User: The target is TagF, a type VI secretion system-associated protein, and the binder is a nanobody.

Target: MILPGFYGKMPATGDFVARRLPGDFVRVWDRWLAQHIVPLMGQEKWPGSTALRFLAGPASFGASAGIILQSADRVGRQFPLTVVAQLSEAPFQLAHAQAWFAEIEETAIAAQQGELTPDELDAALTALPVPPVEPGSEIITDLVMWTAHSDIFDIDPQSPAETLERIFAASWETS

Starting design: EVQLVESGGGVVQPGGSLRLSCVASRITISGSGTAWYRQTPGNQRDWLATILIAGTQLYADSVKGRFTVSRDNAKNTVYLQMNSLRPEDTALYYCRDTWYGYWGQGTLVTVSS

This is the structural model for those sequences.
Amino acid sequence: MILPGFYGKMPATGDFVARRLPGDFVRVWDRWLAQHIVPLMGQEKWPGSTALRFLAGPASFGASAGIILQSADRVGRQFPLTVVAQLSEAPFQLAHAQAWFAEIEETAIAAQQGELTPDELDAALTALPVPPVEPGSEIITDLVMWTAHSDIFDIDPQSPAETLERIFAASWETS
Amino acid sequence: EVQLVESGGGVVQPGGSLRLSCVASRITISGSGTAWYRQTPGNQRDWLATILIAGTQLYADSVKGRFTVSRDNAKNTVYLQMNSLRPEDTALYYCRDTWYGYWGQGTLVTVSS
Repeated sequence: MILPGFYGKMPATGDFVARRLPGDFVRVWDRWLAQHIVPLMGQEKWPGSTALRFLAGPASFGASAGIILQSADRVGRQFPLTVVAQLSEAPFQLAHAQAWFAEIEETAIAAQQGELTPDELDAALTALPVPPVEPGSEIITDLVMWTAHSDIFDIDPQSPAETLERIFAASWETS
Repeated sequence: EVQLVESGGGVVQPGGSLRLSCVASRITISGSGTAWYRQTPGNQRDWLATILIAGTQLYADSVKGRFTVSRDNAKNTVYLQMNSLRPEDTALYYCRDTWYGYWGQGTLVTVSS
């Protein structure tokens, strides 16, 4: 059973929340977010409700798929909210994943806007379809990221900033 | 100026195959991801496939198992091999450079009996 967990801040709480994620993942992920994602938050080029989708592999953060949102706690201290499924079995099936990403984004945005407590976010995520995995699917070894309105980009986890700025600039409105 | 030029479109019977080409100028395709899209009248462009800088290939569900994206860096060209074509694959097909966001002009594929 692959259920998404979450980590970060949401306006319904006064401190960090973490659910269904291994402690080792959270420790590495927290540091990476603080170093590379937090500096991008609040900038004009990353609109407040835009979810950053990702698919990670063994060479980056371990097999996982999810989203990152700008967020804050009850008193406005900013830190992202991540919703992520740990993919310890078959490869993630990106070809079937559009609906899954859309569902978790809608749910996480409600949490970002203060509409859900952590228990309500947990329940809503548990009610969603499982992430699409099956043998023979695409295998990502490193990291890719995109938005609902951008192309999919390779990300160097050690130097993601330029590419992330491109993701936000490469939206569909320029077509 | 940067240009992406698609070619290889045409008329083909159901079950047939076509190979589309996307030739780039003034950019090096190995330094960017390249995506294929298609569009039918009155609809938005649908993403089909992407080949990443690292060479990883990603596909939309509607084409997985039938279409293959590939790249020839020496020719600065990306290909879309389309097999088992169906009437619903009839569309204008575009390539797109993902780093800079350039589009080609499109090549028409018609699948009809």

How does this design sit on TagF?

Expert: It has no reliably predicted position, so its contacts are unknown. Every structure and outcome here is computed, and none is measured. Numbering runs sequentially along each chain, without an antibody scheme. Each step mutates the incumbent, meaning the best binder so far.

User: What about isoleucine 53 to valine with tyrosine 59 to leucine?

Expert: Both sit in CDR2, with no known partners. The prediction is essentially level, and the starting design stays. The smaller side chains leave the placement just as uncertain.

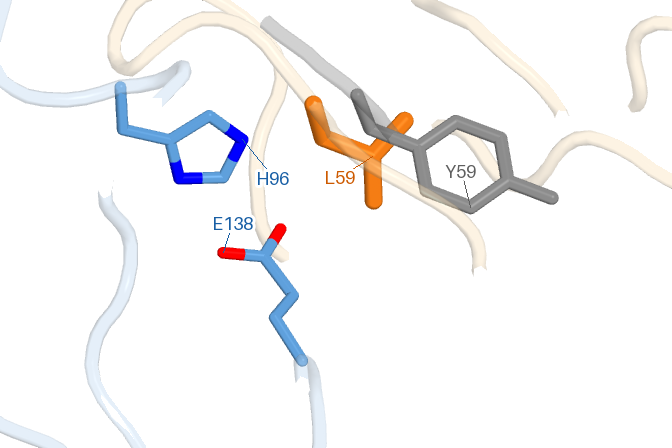
Tyrosine 59 to leucine near target His96 and Glu138, with the old side chain gray, the new one orange and target residues blue. Dashes in these pictures mark polar contacts in a single prediction; some don't hold up in repeat predictions, and the text doesn't count them.

User: And tryptophan 99 to alanine?

Expert: This strips a large ring from CDR3. Predicted affinity decreases, so Trp99 stays. Neither version docks reliably enough to show why.

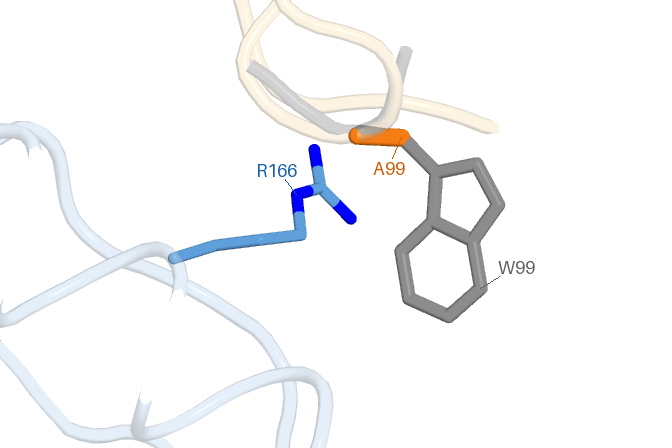
Tryptophan 99 to alanine near target Arg166, with the old binder laid onto the new pose.

User: Leucine 52 to aspartate?

Expert: A hydrophobic CDR2 residue becomes charged, and the predicted effect is negative. There are no trustworthy contacts to explain it.

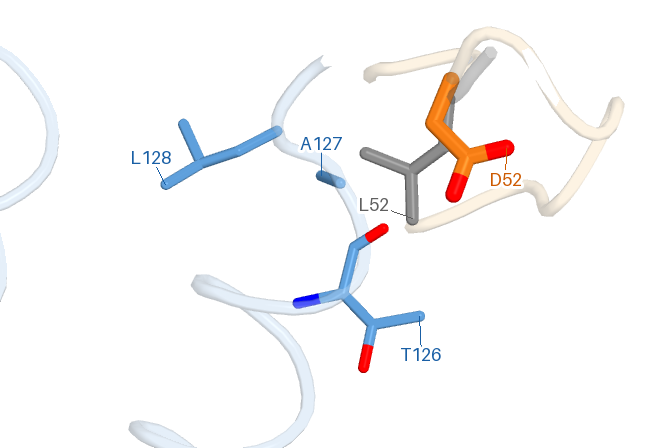
Leucine 52 to aspartate near target Thr126, Ala127 and Leu128, with the old binder laid onto the new pose.

User: What does tyrosine 59 to methionine do?

Expert: It trades a CDR2 ring for a flexible chain. The variant comes out behind in the prediction, its placement still unresolved.

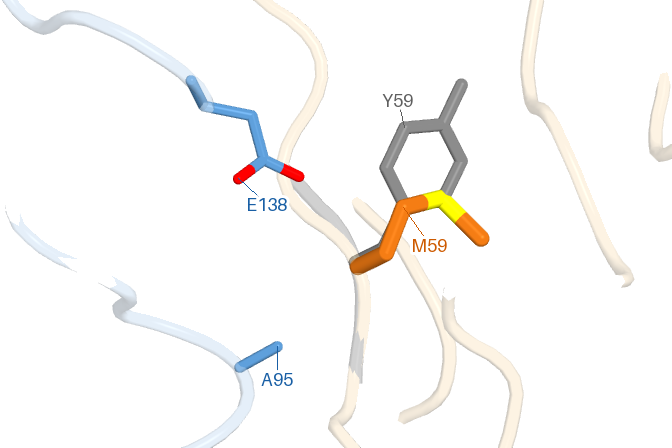
Tyrosine 59 to methionine near target Ala95 and Glu138.

User: Leucine 52 to methionine with threonine 98 to serine?

Expert: These remove side-chain branches in CDR2 and CDR3. Predicted affinity decreases, with no dependable pose and no way to apportion the loss.

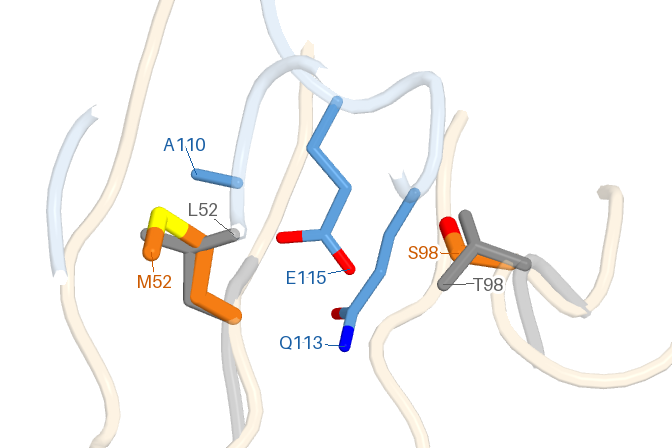
Leucine 52 to methionine and threonine 98 to serine near target Ala110, Gln113 and Glu115, with the old binder laid onto the new pose.

User: Arginine 96 to glycine?

Expert: CDR3 gives up a long, positively charged side chain. The predicted effect is negative, for reasons the uncertain poses cannot reveal. The starting design remains the incumbent.

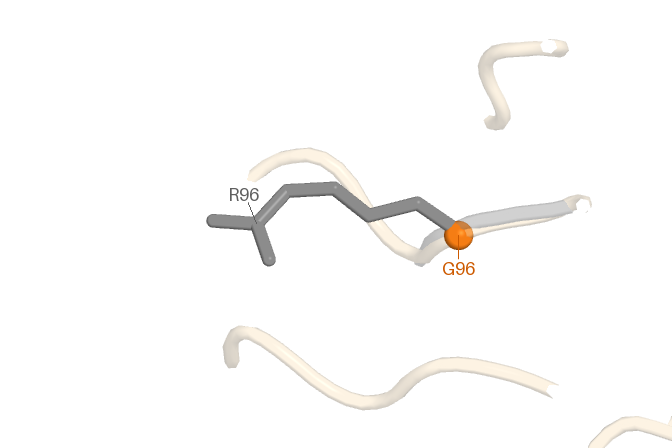
Arginine 96 to glycine, with the old binder laid onto the new pose and no target residue close enough to draw.

User: Isoleucine 53 to arginine?

Expert: Ile53 in CDR2 has no assignable partner. Predicted affinity increases greatly, making this the incumbent. The binder now has a defined pose, with Arg53 forming a salt bridge to target Asp154, plus hydrogen bonds involving both residues' backbones. Pairing opposite charges probably helps anchor the loop.

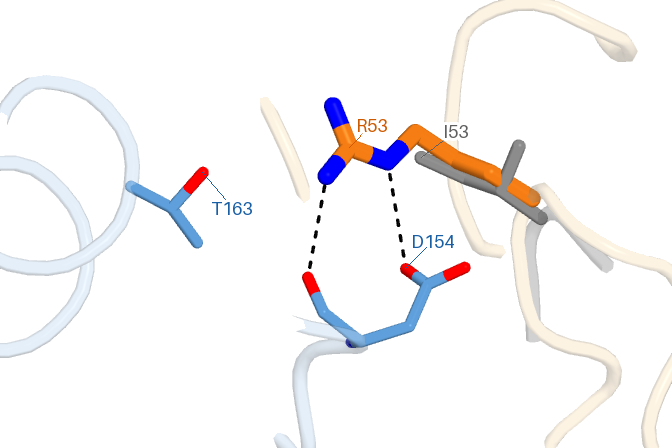
Isoleucine 53 to arginine near target Asp154 and Thr163.

User: Arginine 53 to isoleucine with tryptophan 99 to methionine?

Expert: Arg53 pairs with target Asp154, while Trp99 rests against target Phe153, Glu162, Thr163 and Arg166. The variant comes out far behind in the prediction and is dropped. The defined pose disappears. Losing arginine could be enough, so this step cannot isolate the ring's contribution.

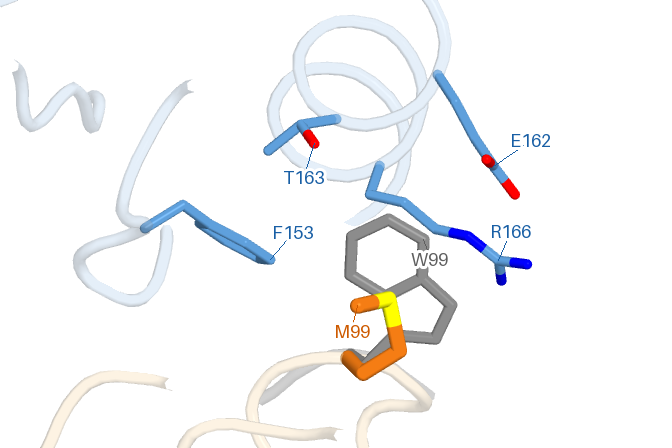
Tryptophan 99 to methionine near target Phe153, Glu162, Thr163 and Arg166, with the variant laid onto the earlier pose.

User: Threonine 56 to serine with glutamine 57 to threonine?

Expert: In CDR2, Thr56 grazes target Ile140 and Gln57 grazes target Glu138. The predicted effect is positive, and both mutations carry forward. The light contacts persist, while binder Tyr59 settles against target Glu138. Binder Lys64 loses its salt bridge to that glutamate, and binder Leu58 leaves target Leu94. Smaller side chains may let the loop resettle, but neither mutation earns credit alone.

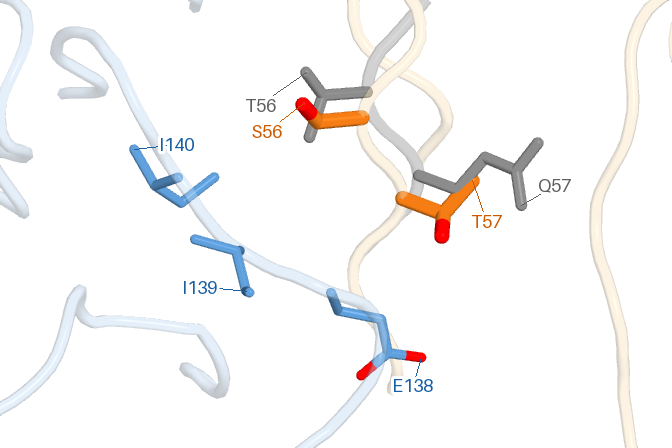
Threonine 56 to serine and glutamine 57 to threonine near target Glu138, Ile139 and Ile140.

User: Glycine 33 to alanine?

Expert: Gly33 in CDR1 makes no consistent target contact. Predicted affinity decreases, so glycine stays. Alanine brushes target Ile152 and Asp154. Despite some new packing elsewhere, binder Leu52 leaves target Ile152 and Phe153, and binder Ala54 loses its backbone hydrogen bond to target Asp154. The added methyl may crowd CDR2.

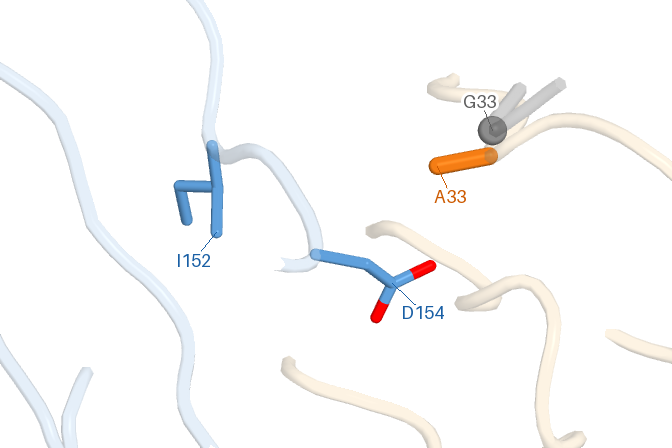
Glycine 33 to alanine near target Ile152 and Asp154.

User: Leucine 52 to isoleucine with arginine 96 to tyrosine?

Expert: Leu52 lies along target Ile152, Phe153 and Asp154, and Arg96 forms a salt bridge with target Asp151. The predicted effect is strongly negative, and neither is kept. No reliable pose remains. Tyrosine cannot replace the charge pairing, though isoleucine's different branching may also matter.

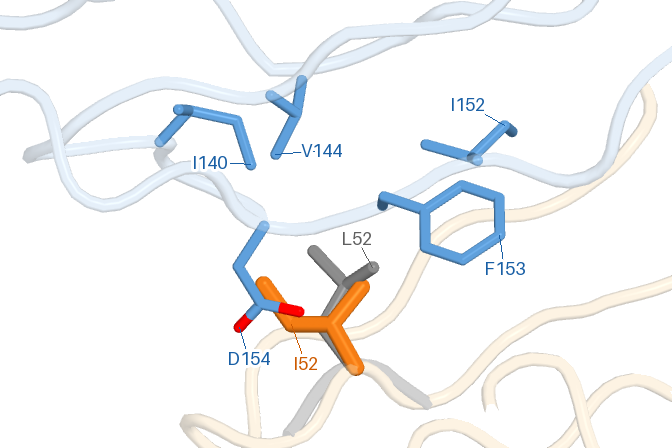
Leucine 52 to isoleucine near target Ile152, Phe153 and Asp154, with the variant laid onto the earlier pose.

User: Alanine 54 to serine?

Expert: Ala54 in CDR2 hydrogen-bonds through its backbone to target Asp154. Predicted affinity is about unchanged, so the incumbent stands. Serine keeps that bond and also reaches the aspartate with its hydroxyl, a gain perhaps offset by the cost of shedding water.

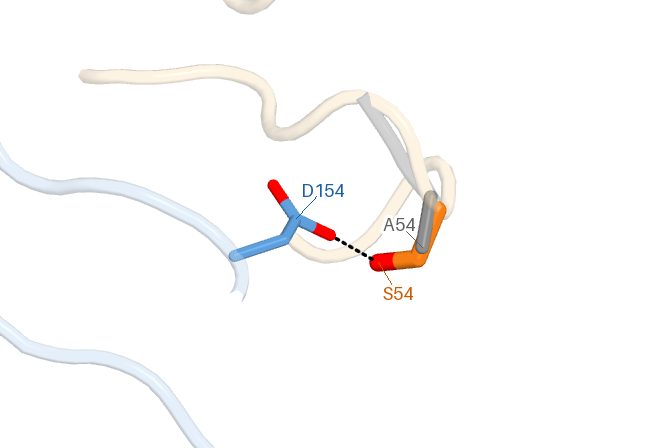
Alanine 54 to serine near target Asp154.

User: Threonine 50 to tyrosine?

Expert: Thr50 in CDR2 only just reaches target Ile152. The variant comes out ahead in the prediction and becomes the incumbent. Tyr50 lies against target Asp151 and Ile152, hydrogen-bonding to the former and to the latter's backbone. Its reach and hydroxyl seem to outweigh the packing lost between binder Trp47 and target Ile152, and between binder Leu52 and target Phe153.

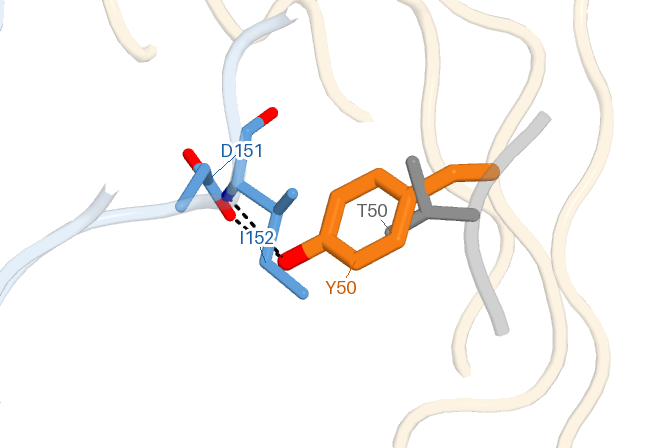
Threonine 50 to tyrosine near target Asp151 and Ile152.

User: Tyrosine 50 to tryptophan?

Expert: Tyr50 supplies that packing and hydrogen bonding at target Asp151 and Ile152. Predicted affinity decreases sharply, so tyrosine stays. The binder can no longer be placed with confidence. Tryptophan is bulkier and lacks the hydroxyl, suggesting that an aromatic ring alone is insufficient.

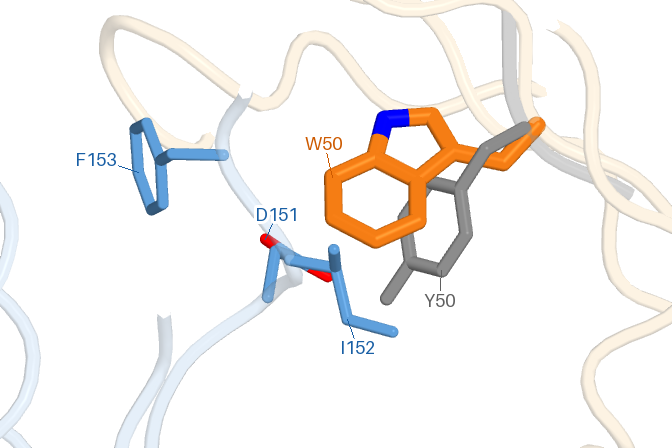
Tyrosine 50 to tryptophan near target Asp151, Ile152 and Phe153, with the variant laid onto the earlier pose.

User: Threonine 98 to proline?

Expert: Thr98 in CDR3 rests on target Asp151. This variant falls far behind in the prediction and is discarded. Proline contacts target Asp151 and Phe153, but the binder shifts. Although new packing appears, Tyr50 loses its hold on target Asp151, and Arg53 loses the hydrogen bond it makes to target Thr163 in the incumbent. Proline's constrained backbone probably reshapes the loop.

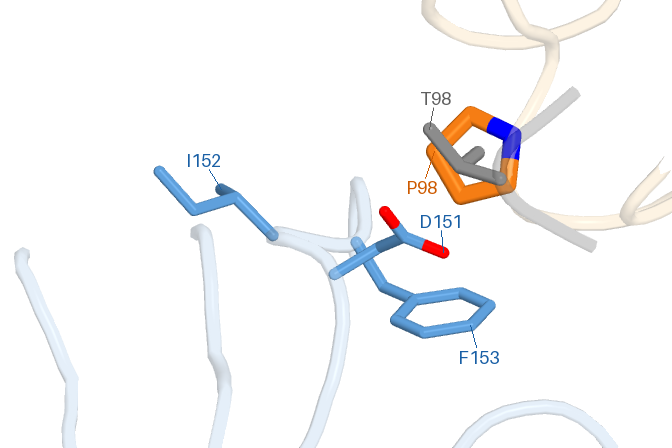
Threonine 98 to proline near target Asp151, Ile152 and Phe153.

User: Leucine 58 to serine?

Expert: In the incumbent's CDR2, Leu58 nestles against target Leu94 and Ile152. The predicted effect is strongly negative, so leucine remains. Serine merely skims target Glu138, and the binder moves, gaining other contacts but breaking the bonds from Tyr50 to target Asp151 and from Arg53 to target Thr163. Leucine's hydrophobic packing likely steadies the orientation.

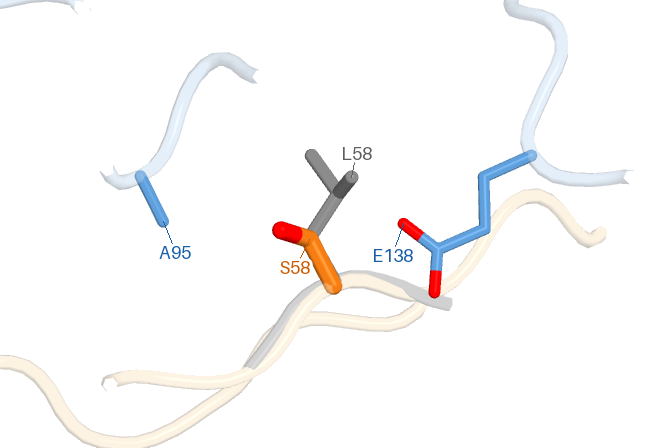
Leucine 58 to serine near target Ala95 and Glu138, with the old binder laid onto the new pose.

User: Arginine 53 to isoleucine on its own?

Expert: Here Arg53 hydrogen-bonds to target Thr163 and, through its backbone, to target Asp154. Predicted affinity decreases greatly, and arginine is retained. Isoleucine keeps the backbone bond and leans on the aspartate, but loses the threonine. That suggests arginine's long, charged side chain matters in itself.

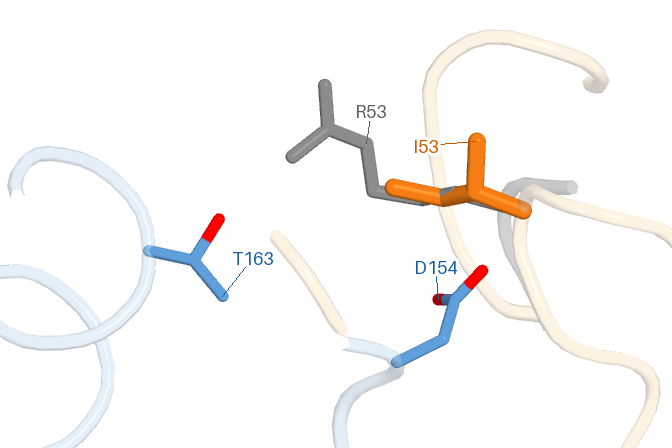
Arginine 53 to isoleucine near target Asp154 and Thr163.

User: Arginine 53 to tyrosine with threonine 98 to aspartate?

Expert: Arg53 engages target Asp154 and Thr163, and Thr98 touches target Asp151. The pair comes out far behind in the prediction and is rejected. No dependable pose survives. Removing a positive charge and adding a negative one plausibly clashes with this acidic patch, though the effects cannot be separated.

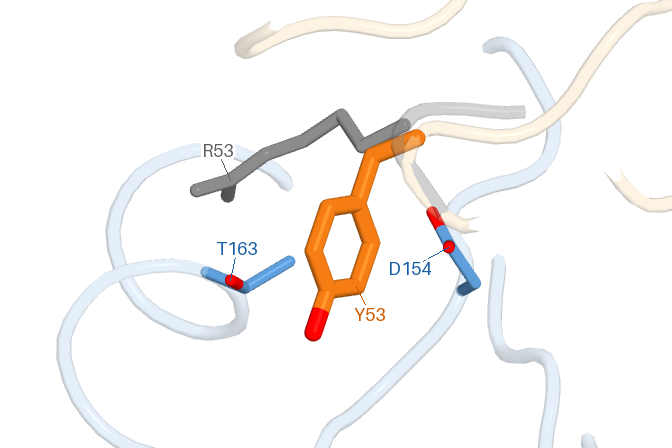
Arginine 53 to tyrosine near target Asp154 and Thr163, with the variant laid onto the earlier pose.

User: Which design is best overall?

Expert: The incumbent, which combines threonine 50 to tyrosine, isoleucine 53 to arginine, threonine 56 to serine and glutamine 57 to threonine. It comes out far ahead of the start in the prediction, with a confidently modelled interface.

Final design: EVQLVESGGGVVQPGGSLRLSCVASRITISGSGTAWYRQTPGNQRDWLAYILRAGSTLYADSVKGRFTVSRDNAKNTVYLQMNSLRPEDTALYYCRDTWYGYWGQGTLVTVSS

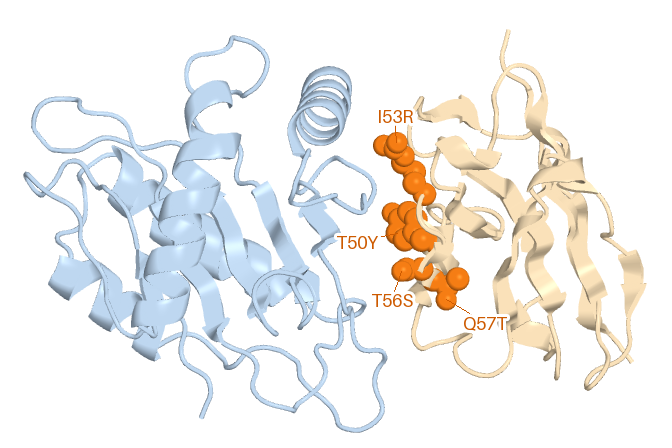
The final complex, with the target pale blue, the binder pale orange and side chains that differ from the start as orange spheres.

User: What does TagF want from a binder?

Expert: The predictions favor a grip on the target loop from Asp151 to Asp154, with positive charges and hydrogen-bond donors facing its aspartates. Target Asp151 receives binder Arg96's salt bridge, hydrogen bonds from Tyr50 and framework Tyr37, and packing from Thr98. Target Asp154 meets the binder backbone at positions 53 and 54, where arginine is strongly preferred at 53 and alanine or serine suits 54.

They also favor hydrophobic support: binder Leu52 and Leu58 around target Ile152, and binder Trp99 against target Phe153 and the helix bearing Glu162, Thr163 and Arg166. Binder Asp61 adds a framework hydrogen bond to target His96.

In the binder, they disfavor alanine at 33, tryptophan at 50, isoleucine at 53, serine at 58 and proline at 98. Extra contacts bring no predicted benefit here when they displace the central hydrogen bonds.